# Antibody Fv replacements against a Rothia DUF6457 protein

The target is a DUF6457 domain-containing protein from Rothia, possibly a single domain of it: MTEKSPHDLELARQFLAQLADRLNLDPALIGQTMPHLLSMTKHVAHGVVRPAAPLAAFLVGYAAGQAPGQDADEQVEGVRAALEQVEILIDEYKERADG

The starting binder is an antibody Fv: VH: QVQLQQSGADLVRPGASVKLSCTASGFTDDFIWIHWVKQRPEQGLEWIGRIQLDDGETKYAPKFQDKATLTADTSSNTAYLQLSSLTSEDTAVYYCGRGVTQGSWGQGTTLTVSS VL: DIVMTQSQKLMSTSVGDRVSITCKASQIISDSLAWYQQKPGQSPKPLIYLASNRNTGVPDRFTGSGSGTDFTLTINNVQSDDLADYFCLQYRQYPFTFGAGTKLELK

Predicted structure:
């Protein structure tokens, strides 16, 4: 995701909060993880390839959802742990490609 | 090949701050991570953290969160490690590395903190 | 934090011998383990990644094995040039952590 105006980011937040509600998820989850998810998708798009970015986001959500925390804070930490795995893999992948 | 050139040895007094540098060359773009490692003879190797050279995003080991600050200057492809409130425990050799699996490491910078 | 334990701090050997250096992780790290070699006055040099893959230029007498928590670096037909400190590193999760090292020296 490229840099967006404050208006674009606010539209995204409003849409995603409503989407979370429709999916029966706590809106705090996306609200607290959005900056980390945007950073991760930017890194995947640049370090691997653009189509991998949304698919990596899917895998992160799926992995975090398999052992969900009991409250929003625990769920946010589960997402952050999965995001760390993506970052470690991109660094390793880039090392191989450059070597 | 990626090459990393680190700043020269430094001797500083306790309580001061120091900024060590690591300049990267020989790669096709600046989308790489630079990792920093501290080495003391009796304490071994300790991972301090890493910085993404392109956008400056950092991650720190908890032990170093209040000691170390990682920054980058993308125009010069240089990563910096700033160490604050220096004590004798900060006397060490500091290495920068391009990744932790296959990439090159710099030659190391010896920091001595002495009265 | 994941603790990496190298139980042998010093190993004495002779040229031509086979030596095995072990490293144990305090929790499962799958194959996310690297081995480093460091000679006096030099930077650490990465030897092995993903537990068993040799980096470019590393002689095939160096072999890495293991997965999960128990890992071994084996050096066959030790040469004088192999006398160094050897460190394991886990990169499964932050913070990355190193073993304390194993020094390989001549008898």
């Amino acid at each position: 995701m490229t840099e967006k105006s404050p208006h674009d980011l606010e539209l995204a937040r409003q849409f995603l909060a409503q989407l979370a509600d429709r999916l029966n998820l706590d809106p705090a989850l996306i609200g607290q993880t959005m900056p980390h998810l945007l950073s991760m998708t930017k890194h995947v798009a640049h370090g691997v390839v653009r189509p991998a970015a949304p698919l990596a986001a899917f895998l992160v959500g799926y992995a975090a959802g398999q052992a969900p925390g009991q409250d929003a804070d625990e769920q946010v930490e589960g997402v952050r742990a999965a995001l760390e795995q993506v970052e470690i893999l991109i660094d390793e992948y880039k090392e191989r490609a450059d070597g | 090949q990626v090459q990393l050139q680190q700043s020269g040895a430094d001797l500083v007094r306790p309580g001061a701050s120091v900024k060590l540098s690591c300049t990267a060359s020989g790669f096709t773009d600046d989308f790489i991570w630079i990792h920093w490692v501290k080495q003391r003879p009796e304490q071994g190797l300790e991972w301090i953290g890493r910085i993404q050279l392109d956008d400056g995003e950092t991650k720190y080991a908890p032990k170093f969160q209040d000691k170390a600050t990682l920054t980058a200057d993308t125009s010069s492809n240089t990563a910096y490690l700033q160490l604050s409130s220096l004590t004798s425990e900060d006397t060490a050799v500091y290495y920068c590395g391009r990744g932790v699996t296959q990439g090159s490491w710099g030659q190391g910078t010896t920091l001595t903190v002495s009265s | 934090d994941i603790v990496m334990t190298q139980s042998q701090k010093l190993m004495s050997t002779s040229v031509g011998d086979r030596v095995s250096i072990t490293c144990k992780a305090s929790q499962i790290i799958s194959d996310s383990l690297a081995w480093y070699q460091q000679k006096p006055g030099q930077s650490p040099k990465p030897l092995i990644y993903l537990a068993s893959n040799r980096n470019t230029g590393v002689p095939d007498r160096f072999t890495g094995s293991g997965s999960g928590t128990d890992f071994t670096l084996t050096i066959n037909n030790v040469q004088s040039d192999d006398l160094a400190d050897y460190f394991c590193l886990q990169y499964r999760q932050y913070p990355f952590t190193f073993g304390a090292g194993t020094k390989l020296e001549l008898k």

Binder residues are marked HC (heavy chain) or LC (light chain), and unmarked residues belong to the target. Numbering is sequential along each chain and follows no antibody scheme.

The site is mostly helical. One patch holds S39, K42, H43, H46 and G47. The other is an acid-rich stretch from E84 to D98 that also exposes I88, I90 and K94. Initially, CDR-H2 meets S39, K42 and H43, CDR-H1 spans both patches, CDR-H3 gathers around E95, and CDR-L3 lies against E84, Q85 and I88.

All structures and outcomes here are computed predictions, and none is an experimental measurement.

## Round 1: HC F31->H + HC W33->Y + HC G103->H

Together, these replacements rank better than the starting design. In CDR-H1, HC H31 keeps the phenylalanine's contacts with H46, G47 and K94 but leaves H43. HC Y33 also leaves H43, still rests against I90 and D91, and adds a hydrogen bond to E87, which suits its hydroxyl. In CDR-H3, HC H103 adds side-chain contact and hydrogen bonding to the glycine's backbone bond with E95. The credit cannot be divided, and all three carry forward.

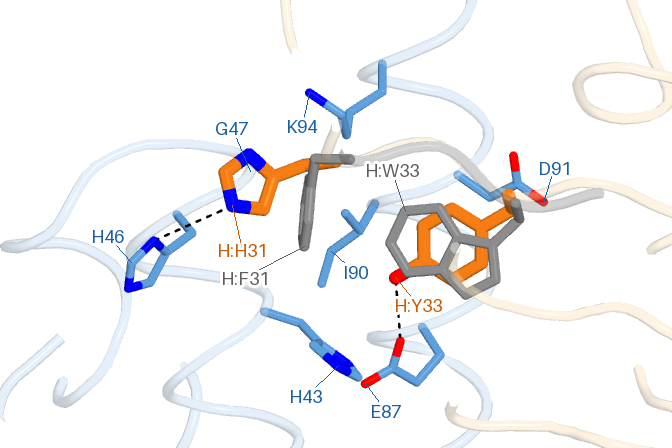
HC F31->H and HC W33->Y, old side chains in gray and new in orange, with target residues including H43, E87, I90 and D91 in blue. Only one of the repeated predictions is pictured each time, with dashes for its possible hydrogen bonds; the discussion ignores those that don't recur across predictions.

## Round 2: HC Y33->N + HC G99->Y

This pair ranks far worse than the best design so far and is dropped. HC N33 hydrogen bonds to E87 and D91 but loses the ring's packing against I90 and D91. HC Y99, in CDR-H3, only grazes E95, much as the glycine did, and HC H35 loses its bond to D91. Lost packing and added bulk are both plausible causes.

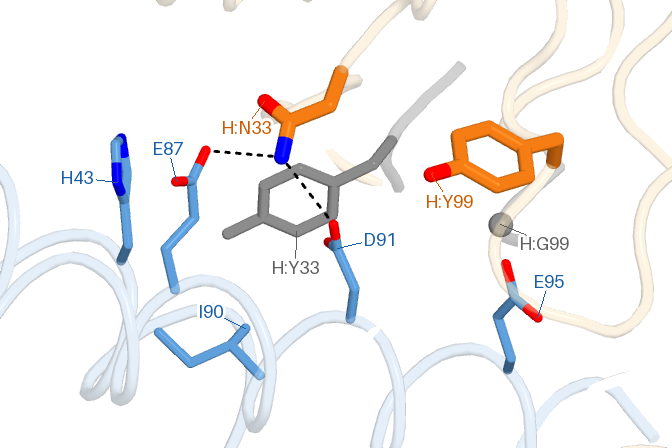
HC Y33->N and HC G99->Y with target E87, I90, D91 and E95.

## Round 3: HC H31->L + LC Y94->N

The design ranks far worse with these replacements, and neither is kept. HC L31 touches H43 and K94 but gives up H46 and G47. In CDR-L3, LC N94 trades the tyrosine's packing against E84 and I88 for a hydrogen bond to E84. Each removes a flat ring from a helix surface, which may explain the drop.

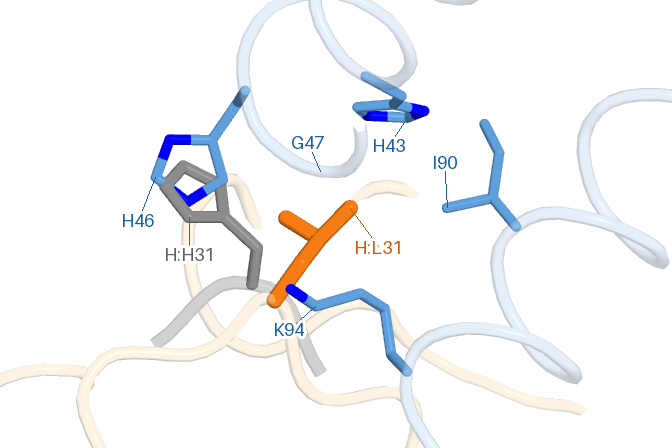
HC H31->L with target H43, H46, G47 and K94.

## Round 4: HC T28->L + HC R50->N + HC T101->Y

This combination ranks worse and is set aside. HC position 28 has no stable contact before or after, and HC position 50 merely goes from brushing E87 to brushing D91. The clearest change is in CDR-H3, where HC T101 hydrogen bonds to E95 through both backbone and side chain. Tyrosine instead lies against E92 and E95 and bonds to R96 and the E92 backbone. These contacts may not make up for the lost bonds to E95.

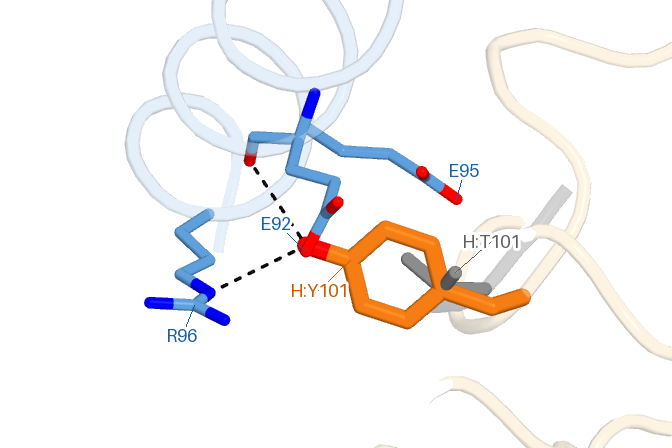
HC T101->Y with target E92, E95 and R96.

## Round 5: HC H31->Y + HC G99->R + LC R92->Y

These three rank far worse and are discarded. HC Y31 keeps H46 and G47 but loses K94. HC R99 reaches D91, E92 and E95, which the glycine hardly approached, yet forms no salt bridge. LC Y92 retains only the backbone part of the arginine's hydrogen bonding to Q85. HC R98 and HC T101 also lose bonds, suggesting that a large residue at HC position 99 disturbs its loop.

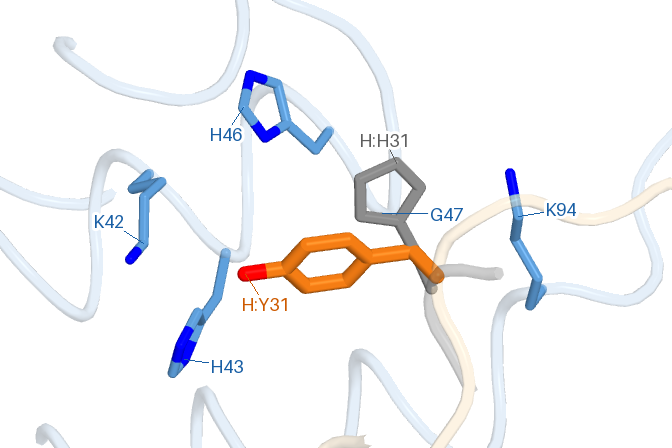
HC H31->Y with target H46, G47 and K94.

## Round 6: HC Q102->K

On its own, this CDR-H3 replacement ranks about the same. Lysine keeps the glutamine's backbone bond to E95, leans against that residue, and bonds to the backbones of R96 and G99. Contacts at the target's probably mobile end may be worth little. The round 1 design remains the best so far.

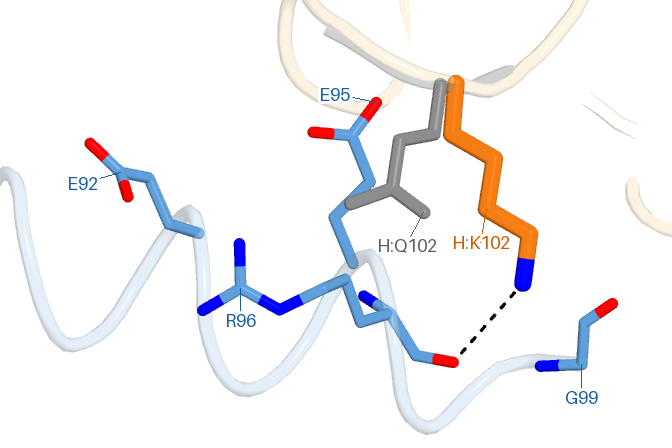
HC Q102->K with target E95, R96 and G99.

## Round 7: HC Y33->D

Aspartate here ranks far worse and is not kept. The tyrosine bonded to E87 and covered I90 and D91, but the variant yields no reliable binding mode, so its contacts cannot be described. A short, negative side chain between E87 and D91 would be expected to repel both and leave I90 uncovered.

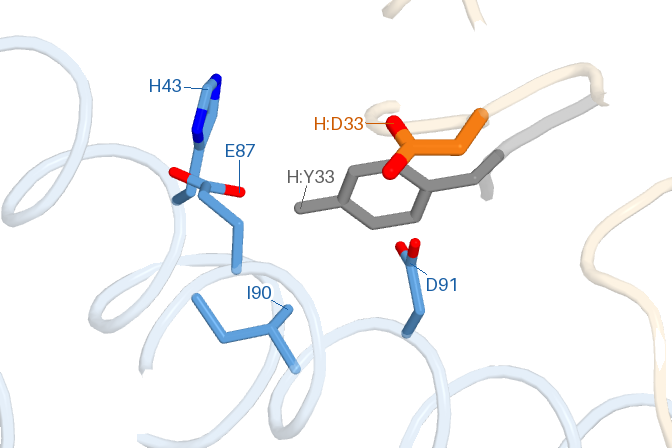
HC Y33->D with target E87, I90 and D91.

## Round 8: LC Y91->K

With lysine at this CDR-L3 position, the design ranks worse, so tyrosine stays. The ring's contact with E92 gives way to salt bridges with D91 and E95, while HC H103 loses its backbone bond to E95. The charges look complementary, but the heavy chain already engages both acids, and the new bridges may not repay the lost packing and the cost of taking lysine out of water.

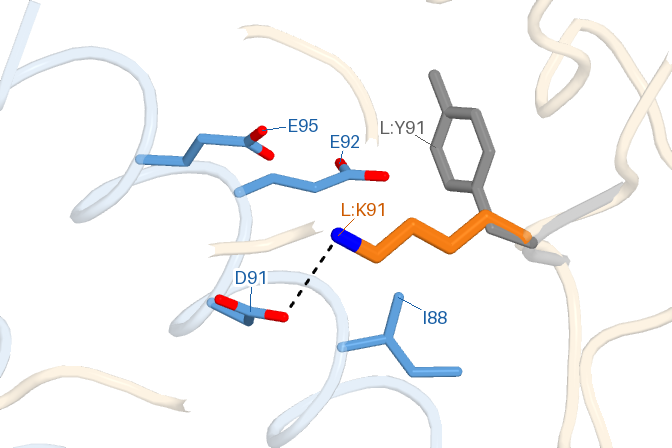
LC Y91->K with target D91, E92 and E95.

## Round 9: HC T101->S + LC Y94->W + LC F96->S

This set ranks worse and is left behind. HC S101 preserves the threonine's bonds to E95, and LC W94 extends the tyrosine's contacts with E84 and I88 to include E87. LC S96, however, loses the phenylalanine's hold on I88. Uncovering that hydrophobic side chain is the likeliest cost, though it is not tested separately.

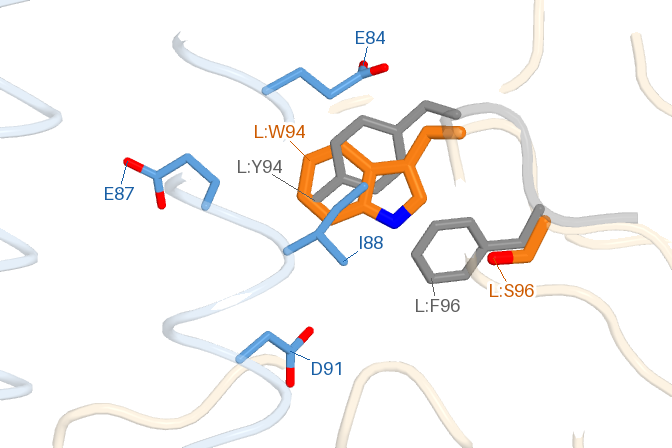
LC Y94->W and LC F96->S with target E84, E87 and I88.

## Round 10: HC I32->W + HC G99->Y + HC Q102->Y

The three aromatic replacements rank far worse, and none carries forward. HC W32 meets K94, where isoleucine only skimmed D98. HC Y99 makes broad contact with D91, K94, E95 and D98, while HC Y102 loses the backbone bond to E95. Meanwhile, HC Y33 loses both its E87 hydrogen bond and its I90 contact. The added bulk appears to shift the interface at the expense of existing interactions.

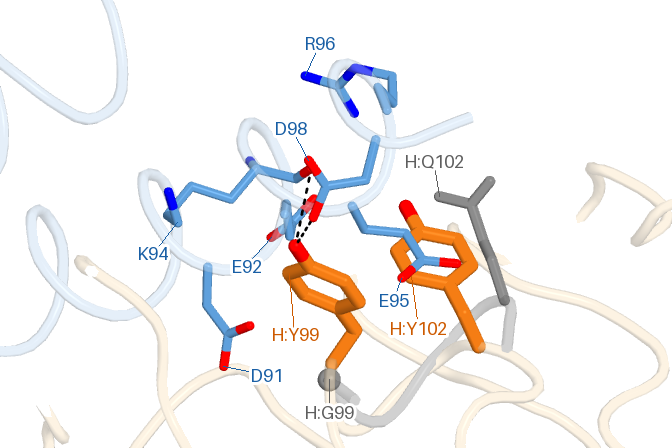
HC G99->Y and HC Q102->Y with target D91, K94, E95 and D98.

## Round 11: HC Q52->L + HC Q102->K

This pair ranks better and becomes the best design so far. In CDR-H2, leucine settles against H43, which glutamine scarcely reached, offering a nonpolar surface to the histidine ring. HC K102 keeps the backbone bond to E95, lies along E95 and R96, and bonds to the backbones of R96 and D98. HC T101 and LC Y49 also pick up R96. Since the lysine alone made no clear difference in round 6, the gain probably comes from the leucine or from the pairing.

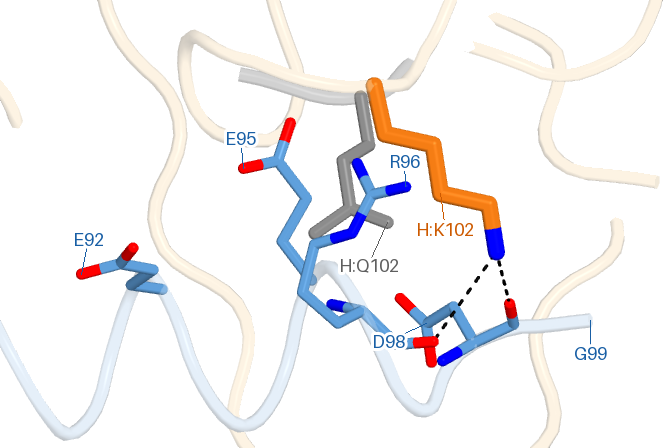
HC Q102->K with target E95, R96 and D98.

## Round 12: HC Y33->R

Arginine ranks far worse than tyrosine and is rejected. It keeps contact with I90 and D91 and forms a salt bridge with E87, which looks favorable locally. However, HC R98 loses its salt bridge to D91 and its packing against K94. A second positive charge in this space may displace the arginine already serving it.

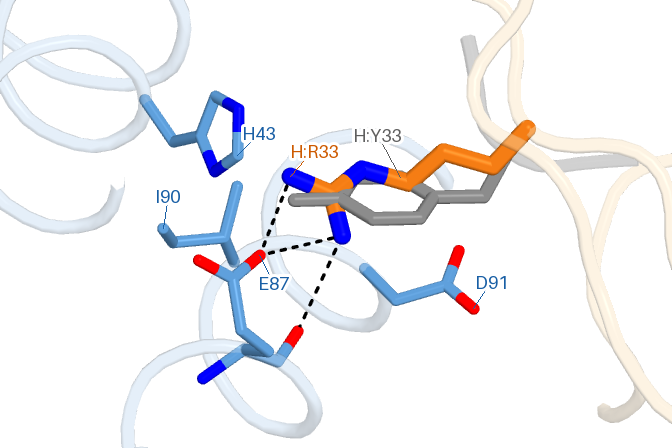
HC Y33->R with target E87, I90 and D91.

## Round 13: HC Y33->M

Methionine ranks worse, and tyrosine again stays. The new side chain touches D91 but loses I90 and the hydrogen bond to E87. A flexible, nonpolar chain seems an incomplete substitute for a rigid ring with a polar tip.

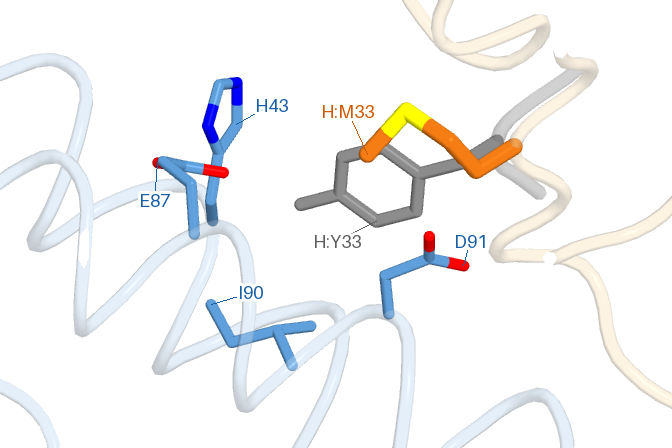
HC Y33->M with target E87, I90 and D91.

## Round 14: HC D54->W

Tryptophan at this CDR-H2 position ranks better and carries forward. The aspartate made only glancing contact with H46, whereas the indole spreads over K42, H43 and H46 and hydrogen bonds to H46. A broad ring plausibly suits this surface of histidine rings and lysine methylenes. CDR-H1 gains hydrogen bonds too, from HC T28 to D98 and from HC D30 to H46.

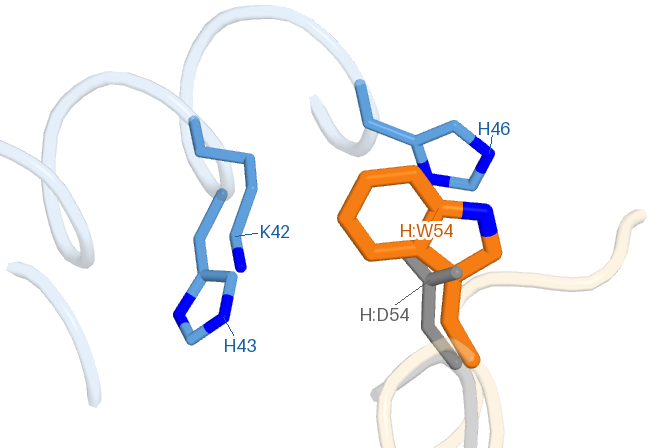
HC D54->W with target K42, H43 and H46.

## Round 15: HC Y33->L + HC R50->D

These replacements rank worse than the best design so far and are dropped. Like methionine, HC L33 keeps D91 but loses the tyrosine's contacts with E87 and I90. HC D50 makes no lasting contact, where arginine lightly touched E87. Its negative charge near an acidic helix may add to the cost.

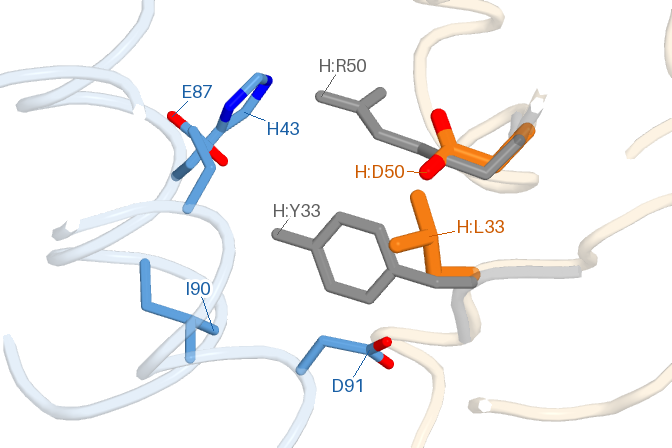
HC Y33->L and HC R50->D with target E87, I90 and D91.

## Round 16: HC W54->N + HC V100->K + LC R92->Y

This variant ranks worse and is not adopted. HC N54 keeps the hydrogen bond to H46 but loses the tryptophan's packing across K42, H43 and H46. HC K100 adds salt bridges with D91 and E95 to the valine's backbone bond with E95, and LC Y92 keeps the backbone bond to Q85. Losing the indole is the likeliest cause, and the new salt bridges do not rescue the design.

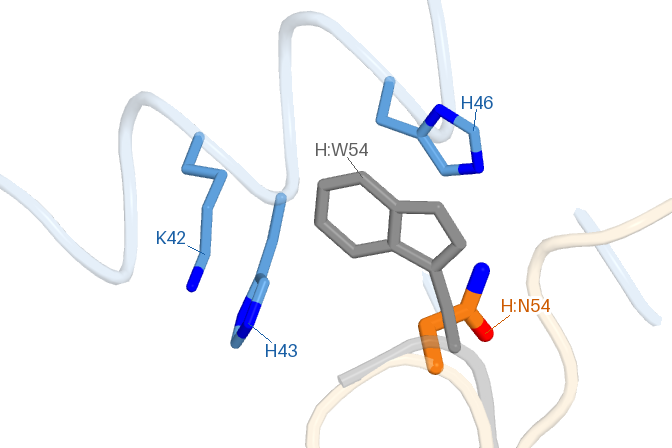
HC W54->N with target K42, H43 and H46.

## The final design

The best design overall comes from round 14: VH: QVQLQQSGADLVRPGASVKLSCTASGFTDDHIYIHWVKQRPEQGLEWIGRILLWDGETKYAPKFQDKATLTADTSSNTAYLQLSSLTSEDTAVYYCGRGVTKHSWGQGTTLTVSS VL: DIVMTQSQKLMSTSVGDRVSITCKASQIISDSLAWYQQKPGQSPKPLIYLASNRNTGVPDRFTGSGSGTDFTLTINNVQSDDLADYFCLQYRQYPFTFGAGTKLELK

It carries HC F31->H + HC W33->Y + HC Q52->L + HC D54->W + HC Q102->K + HC G103->H, with the light chain unchanged. It ranks far better than the start, and its interface is predicted with confidence.

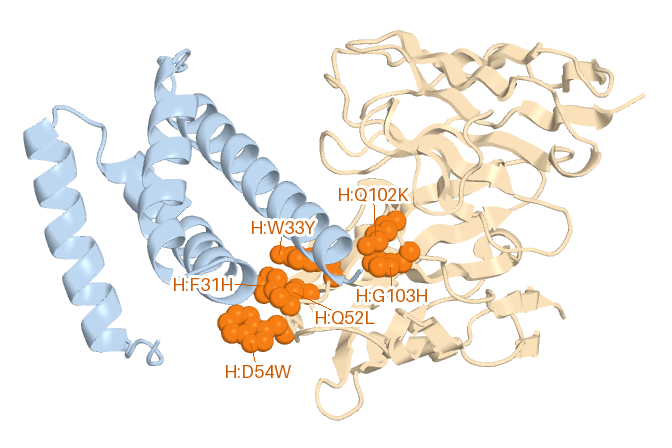
The whole final complex, with the target in pale blue, the binder in pale orange and side chains that differ from the start as orange spheres.

## What this target wants from a binder

The predictions favor broad packing on the K42, H43 and H46 patch. Tryptophan at HC position 54 has the most direct support, alongside leucine at HC position 52 and histidine at HC position 31. Between E87, I90 and D91, they favor a neutral ring with a hydrogen bond donor: HC Y33 ranks above every later substitute, whether charged, small or aliphatic.

Along the acidic helix, the favored design keeps HC H35 on D91, HC R98 bridging D91 and D98, and hydrogen bonds from HC positions 100 to 103 to E95. The rings of LC Y94 and LC F96 cover I88.

The predictions argue against charge at HC position 33 and against extra positive side chains aimed at D91 and E95. Enlarging HC G99 or removing the rings over I88 also looks unfavorable, although those replacements are only tested in combination. New contacts appear most useful where they fill underused surface and leave the existing network intact.